User: What surface of the target, ubiquitin-related modifier 1 from Acipenser, does this 65-residue minibinder cover?

Target: MGMTSCEETEEEPRFCEEAPGYRAKMAAPIDLHLEFGGGAELLFGGVKDHHVKLPSQSEPWNVKQLLAWIKTNLLRERPELFIQGDTVRPGILVLINDADWELMGELDYMLEDQDNVVFISTLHGG

Starting binder: QEDYRELFYRLYELFSYYDPDTGEILQEIFERMEEKYSDEFIAKILERLLKKMKEFYEEEEEEDQ

In silico complex, binder last:
């Protein structure tokens, strides 16, 4: 089908042309690759690889906001098996660009375009 | 020595025992680590992952701490 994400990516100028006298800086949209494994993909319809675009917003995206976005936009069922509070459920490994997220800042890591985030669930209740 | 390779083999063995598909994911991640990170950082990553795996599988036994 022909809806190539609208490729309106070029229309930032229309957004950046806010009223003179102030400039509301919006973070550019971010393309991410999200991977789910270890059974976590079952909460997402069995789909392991997700290429998503986070929309522009007034603040930069961090992982805490990504998790909220995932919960609202990708999770199909049983959110308590993926997210508890504002972080991942214990037993889920998170890697950002192939490094344990604890080394990258965890919830406070500021996402960048083309980042790769992997969520691997370990064990099904053992 | 080259302890990070041993760390990876232990991690890979743990995941492949429980879920072979996850072992393949880890293998691909490890190859990417080697392309972009120093040996020291790779070891640091793998040590943290192994620690988490041990915590997930060894529930009690906090003999002190």
């Amino acid at each position: 089908m022909g809806m190539t994400s609208c490729e309106e990516t070029e229309e930032e100028p229309r957004f950046c042309e806010e009223a003179p006298g102030y400039r509301a800086k919006m973070a550019a949209p971010i393309d991410l690759h999200l991977e789910f494994g270890g059974g976590a993909e079952l909460l997402f319809g069995g789909v392991k690889d997700h290429h998503v675009k986070l929309p522009s917003q007034s603040e930069p995206w961090n992982v805490k906001q990504l998790l909220a976005w995932i919960k609202t936009n990708l999770l199909r069922e049983r959110p308590e098996l993926f997210i508890q509070g504002d972080t991942v459920r214990p037993g889920i490994l998170v890697l950002i660009n192939d490094a344990d997220w604890e080394l990258m800042g965890e919830l406070d890591y500021m996402l960048e375009d083309q980042d790769n985030v992997v969520f691997i669930s370990t064990l099904h209740g053992g | 020595q080259e302890d990070y390779r041993e760390l990876f083999y232990r991690l890979y063995e743990l995941f492949s025992y429980y879920d072979p598909d996850t072992g393949e994911i880890l293998q691909e991640i490890f190859e990417r680590m080697e392309e972009k990170y120093s040996d020291e950082f790779i070891a640091k990553i793998l040590e943290r992952l192994l620690k988490k795996m041990k915590e997930f599988y060894e529930e009690e036994e906090e003999e002190d701490q």

Advisor: Its three helices cover a hydrophobic strand surface, including the target's Leu93, Leu95, Val118 and Ile120, and an acidic stretch from Asp98 to Glu102. All structures and outcomes here come from computation, not experiment.

User: What does mutating the binder's isoleucine 29 to leucine and arginine 32 to phenylalanine do?

Advisor: It severely impairs predicted binding, leaving no reliable pose. Originally, in helix 2, Ile29 rests against target Leu95, Asp98 and Val118, and Arg32 pairs with Asp98. Phenylalanine cannot make that salt bridge, though either mutation could be responsible.

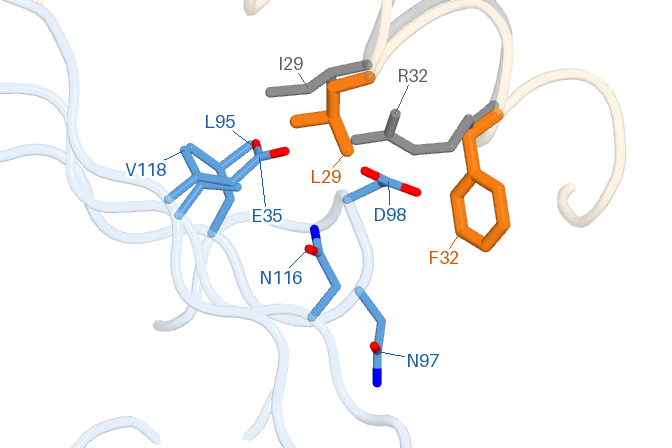
Isoleucine 29 to leucine and arginine 32 to phenylalanine, overlaid on the earlier pose near target Leu95, Asp98 and Val118, with old side chains gray, new ones orange and target residues blue. Only one of the repeated predictions is pictured each time, with dashes for its possible hydrogen bonds; a bond that most other predictions lack is treated as absent in the text.

User: Does phenylalanine 56 to glutamate outperform the running best?

Advisor: No, predicted performance is on par. The helix 3 ring lies against target Gly91 and Thr122, which glutamate only grazes, so that packing seems dispensable.

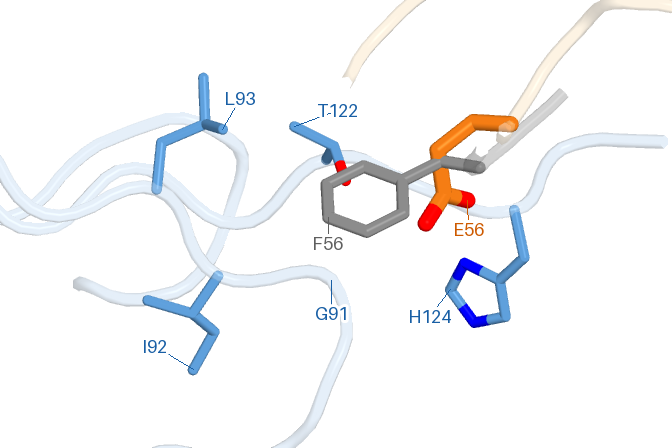
Phenylalanine 56 to glutamate, near target Gly91 and Thr122.

User: Does leucine 26 to phenylalanine favour binding or disfavour it?

Advisor: The prediction favours it, and this mutant becomes the running best. The contacts don't explain why: leucine in helix 2 brushes target Ile120, while phenylalanine has no lasting target contact. Binder Thr22 shifts its packing from target Ile120 to Gly38, and binder Phe15 loses contacts.

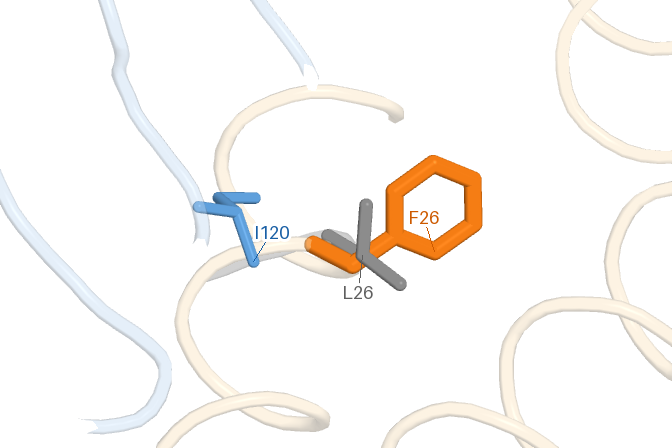
Leucine 26 to phenylalanine, near target Ile120.

User: Up, down or flat for aspartate 19 to glutamate with methionine 33 to phenylalanine?

Advisor: Far down in the prediction, with no dependable pose. Beforehand, loop residue Asp19 skims target Gly38, and Met33 in helix 2 skims target Leu95 and Asp98. A rigid ring may crowd that spot, but the mutations aren't separated.

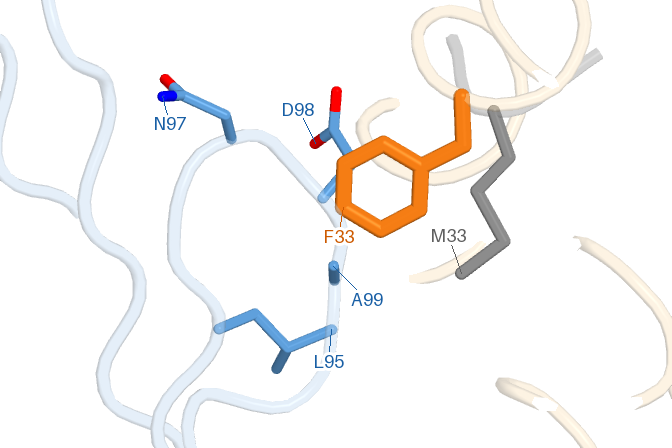
Methionine 33 to phenylalanine, overlaid on the earlier pose near target Leu95 and Asp98.

User: What does aspartate 19 to glutamine do?

Advisor: It leaves predicted binding essentially unchanged. Glutamine grazes target Gly38 and Gly39, so this marginal position apparently needs no charge.

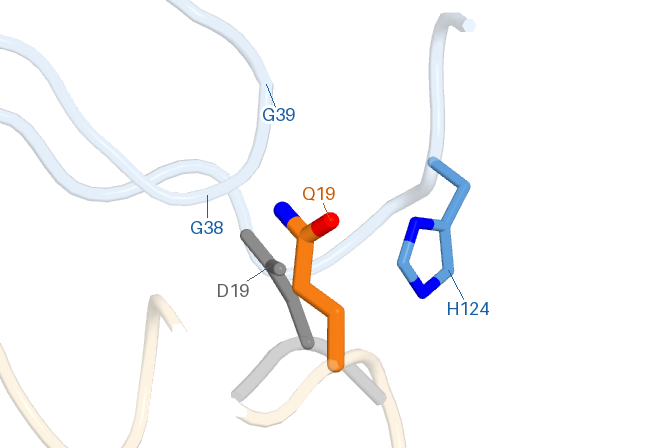
Aspartate 19 to glutamine, near target Gly38 and Gly39.

User: Does isoleucine 25 to methionine with arginine 48 to serine beat the running best?

Advisor: Yes, it is predicted to, and both mutations carry forward. In helix 2, isoleucine hardly reaches target Gly37 and Ile120, whereas the longer, flexible methionine lies across Glu35, Phe36, Gly37 and Ile120. In helix 3, serine trades arginine's salt bridge to target Glu102 and packing on Leu103 for a hydrogen bond to Asp100. Either change could supply the gain.

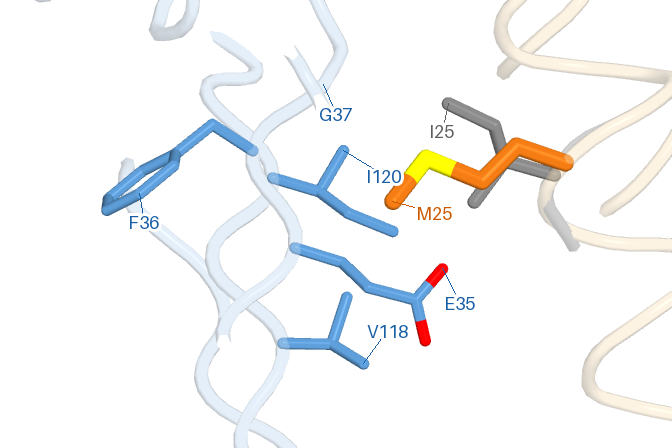
Isoleucine 25 to methionine, near target Glu35, Phe36, Gly37 and Ile120.

User: Is phenylalanine 15 to tryptophan with isoleucine 45 to aspartate favourable?

Advisor: The prediction disfavours it. Tryptophan keeps helix 1's contacts with target Leu93 and Ile120. Aspartate, in helix 3, keeps target Ala99, adds Leu103 and hydrogen-bonds to Asp100's backbone, but its charge may suit this acidic region poorly.

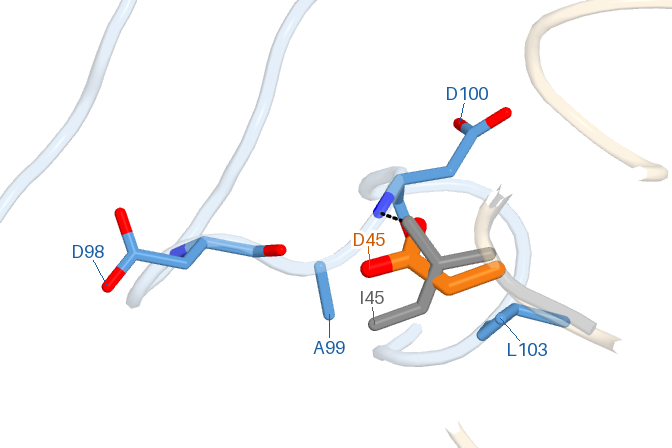
Isoleucine 45 to aspartate, near target Ala99, Asp100 and Leu103.

User: Which way does serine 48 to tyrosine move binding?

Advisor: The prediction is flat. Tyrosine gives up the hydrogen bond to target Asp100 but covers Asp100, Glu102 and Leu103, perhaps an even exchange.

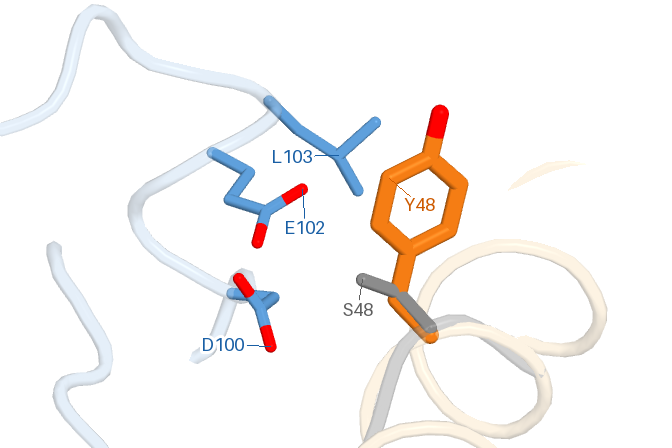
Serine 48 to tyrosine, near target Asp100, Glu102 and Leu103.

User: Explain the effect of phenylalanine 15 to asparagine with serine 48 to asparagine.

Advisor: It impairs predicted binding. Polar Asn15 lets go of target Leu93 and Ile120, and Asn48 touches target Asp100 without hydrogen bonding. Since tyrosine also manages without that bond, the lost hydrophobic packing is the likelier cause.

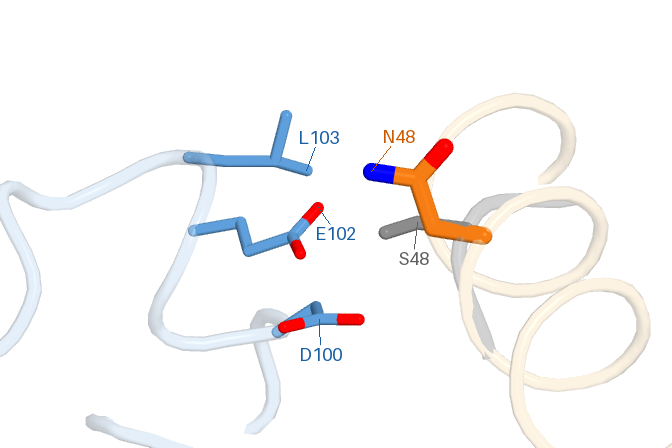
Serine 48 to asparagine, near target Asp100 and Glu102.

User: Does tyrosine 37 to leucine with lysine 52 to asparagine outperform the running best?

Advisor: No, it is predicted to fall far short. The loop tyrosine's hydrogen bond to the backbone of target Asn97 disappears, and leucine scarcely meets Asp98. In helix 3, lysine's packing on target Leu93 and salt bridges to Asp100 and Glu102 shrink to a hydrogen bond with Glu102. Both losses may matter.

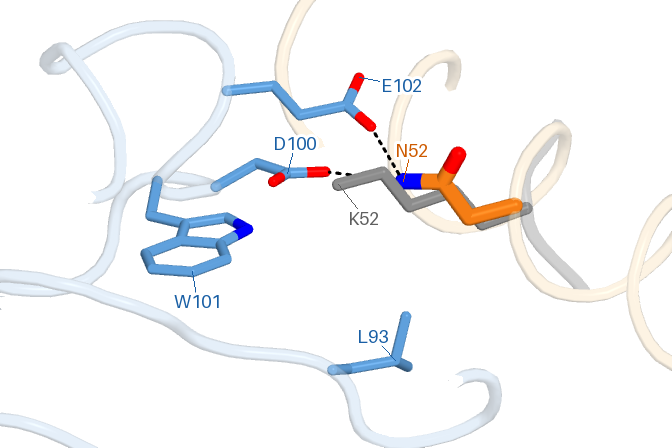
Lysine 52 to asparagine, near target Leu93, Asp100 and Glu102.

User: Does phenylalanine 15 to leucine with isoleucine 29 to leucine help or hurt?

Advisor: Neither, the prediction suggests. Leu15 only brushes target Leu93, Ile120 and Thr122, while Leu29 keeps target Val118 but loses Asp98. This tolerance points to the Arg32 replacement in the earlier collapse, although the background differs.

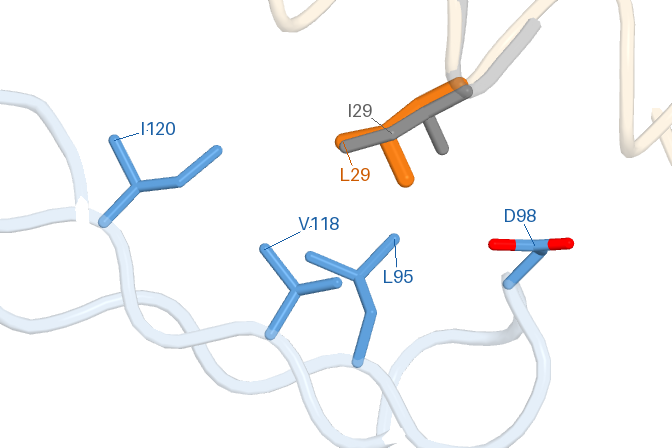
Isoleucine 29 to leucine, near target Asp98 and Val118.

User: Up, down or flat for phenylalanine 15 to isoleucine with isoleucine 45 to leucine?

Advisor: Down, as modelled. Leu45 adds target Asp100 and Leu103 to Ala99, but Ile15 loses its hold on the target, and binder Met25 leaves target Glu35, Phe36 and Gly37. Those losses plausibly outweigh the gain.

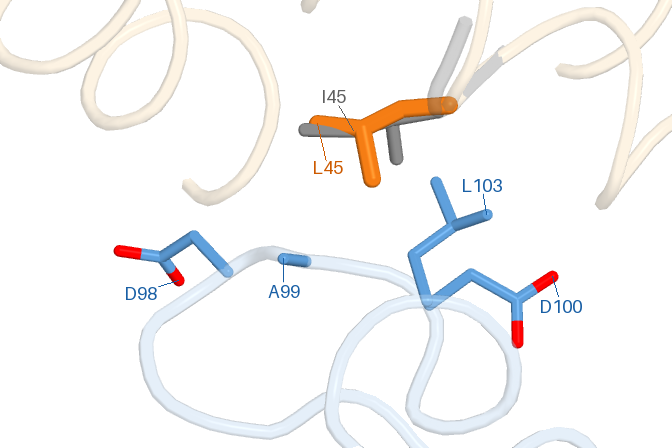
Isoleucine 45 to leucine, near target Ala99, Asp100 and Leu103.

User: What does lysine 52 to histidine do?

Advisor: Predicted binding stays about the same. Histidine still meets target Leu93 and replaces the salt bridges to Asp100 and Glu102 with hydrogen bonds. Binder Lys51 now pairs with target Glu102, which may compensate.

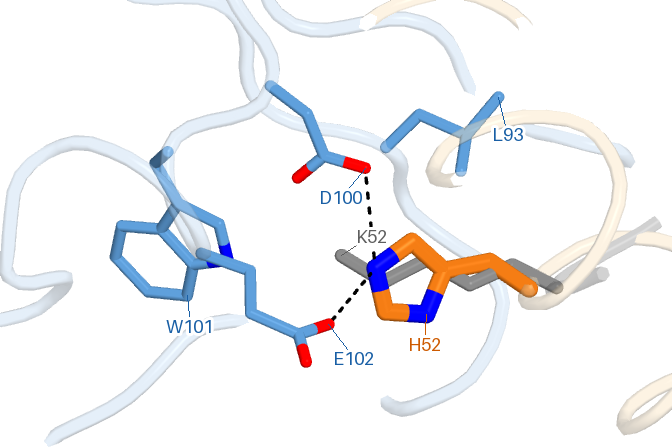
Lysine 52 to histidine, near target Leu93, Asp100 and Glu102.

User: Is phenylalanine 15 to tyrosine with phenylalanine 41 to glutamine better than the running best?

Advisor: No, it is predicted to be much worse. Tyr15 leaves target Leu93 and Ile120, just grazing Thr122, and Gln41 in helix 3 abandons target Ala99 and Leu103. Added polarity probably costs packing at both hydrophobic patches.

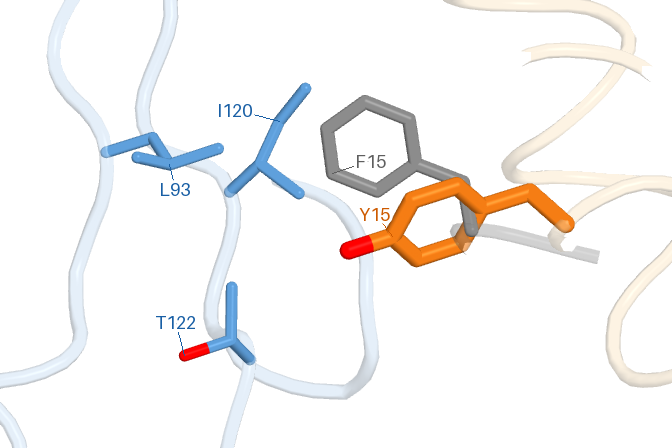
Phenylalanine 15 to tyrosine, near target Leu93, Ile120 and Thr122.

User: Does methionine 33 to isoleucine with lysine 54 to glutamine favour binding?

Advisor: The prediction leans neither way. Isoleucine touches target Asp98 as methionine does, and position 54 in helix 3 has no persistent target contact either way. Binder Arg32 loses its hydrogen bond to target Asn116 at no evident cost.

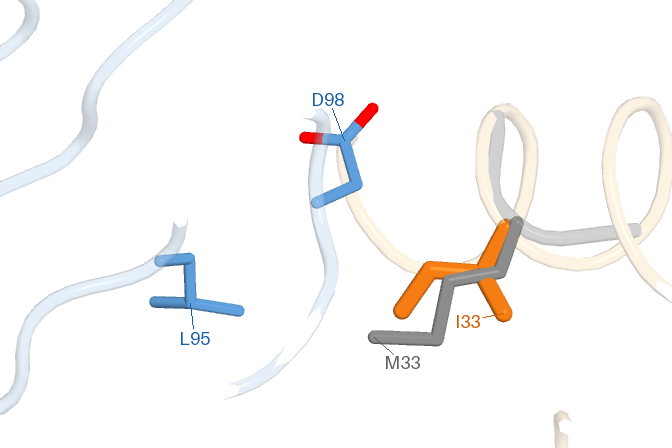
Methionine 33 to isoleucine, near target Leu95 and Asp98.

User: Which way does binding go with leucine 49 to glutamine and phenylalanine 56 to tyrosine?

Advisor: Down, in the prediction. Gln49 in helix 3 keeps target Leu95 and hydrogen-bonds to Asp100, but loses Leu93. Tyr56 keeps target Gly91 and Thr122 and adds Leu93. As position 56 tolerates even glutamate, a polar amide beside the target's leucines is the likelier problem.

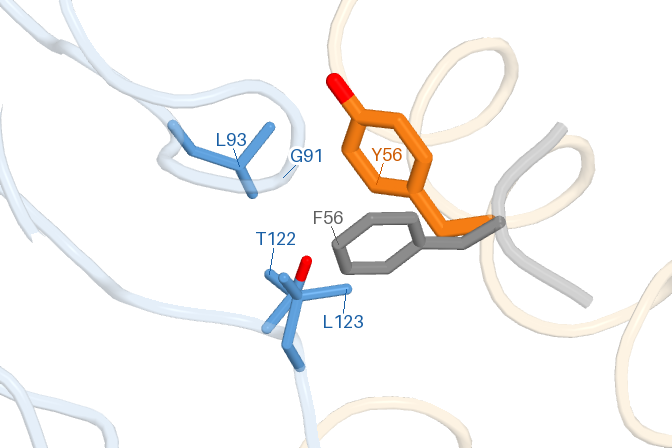
Phenylalanine 56 to tyrosine, near target Gly91, Leu93 and Thr122.

User: Explain what aspartate 19 to asparagine does.

Advisor: It leaves predicted binding about level. Asparagine removes a like charge near target Glu41 and makes no stable contact, while binder Thr22 loses its hydrogen bond to the backbone of target Gly38. These effects may cancel.

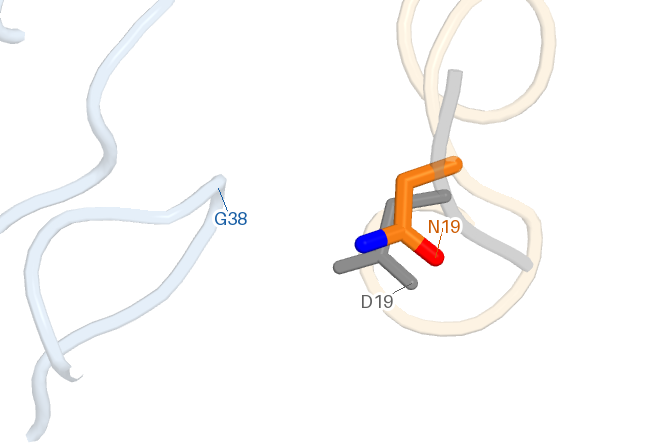
Aspartate 19 to asparagine, near target Gly38.

User: Which design is best overall?

Advisor: The one combining isoleucine 25 to methionine, leucine 26 to phenylalanine and arginine 48 to serine. It has a confidently modelled interface and is predicted to bind far better than the start.

Final binder: QEDYRELFYRLYELFSYYDPDTGEMFQEIFERMEEKYSDEFIAKILESLLKKMKEFYEEEEEEDQ

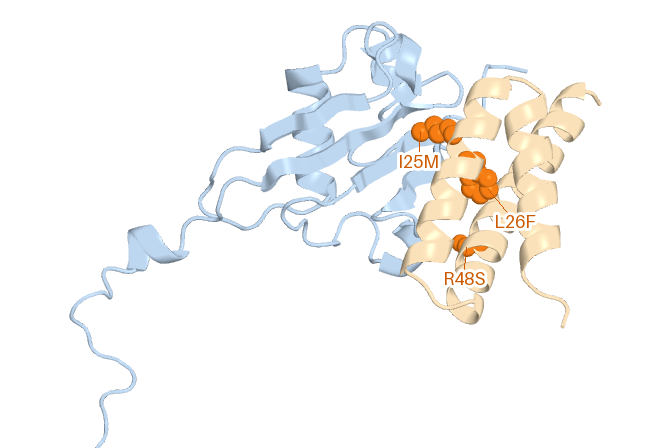
The final complex, with the target pale blue, the binder pale orange and the mutated side chains as orange spheres.

User: What does this target want from a binder?

Advisor: The predictions favour hydrophobic side chains over its hydrophobic patches, though most evidence comes from paired mutations. That means phenylalanine or leucine at binder position 15 by target Leu93 and Ile120, Met25 across target Glu35 to Gly37, Ile29 or Leu29 on target Val118, Phe41 and Ile45 by target Ala99, and Leu49 on target Leu93 and Leu95. Binder Phe26 helps, apparently indirectly.

Along the acidic stretch, they favour positive charges and hydrogen-bond donors: binder Arg32 and Lys36 for target Asp98, binder Tyr37 for the target's Asn97 backbone, and lysine or histidine at 52 for target Asp100 and Glu102. Binder positions 19, 48, 54 and 56 allow some variety.

The changes to avoid, each seen only in a pair, are polar residues at binder positions 15, 41 and 49, isoleucine at 15, an acid at 45, phenylalanine at 32 or 33, and losing Tyr37 and Lys52 together.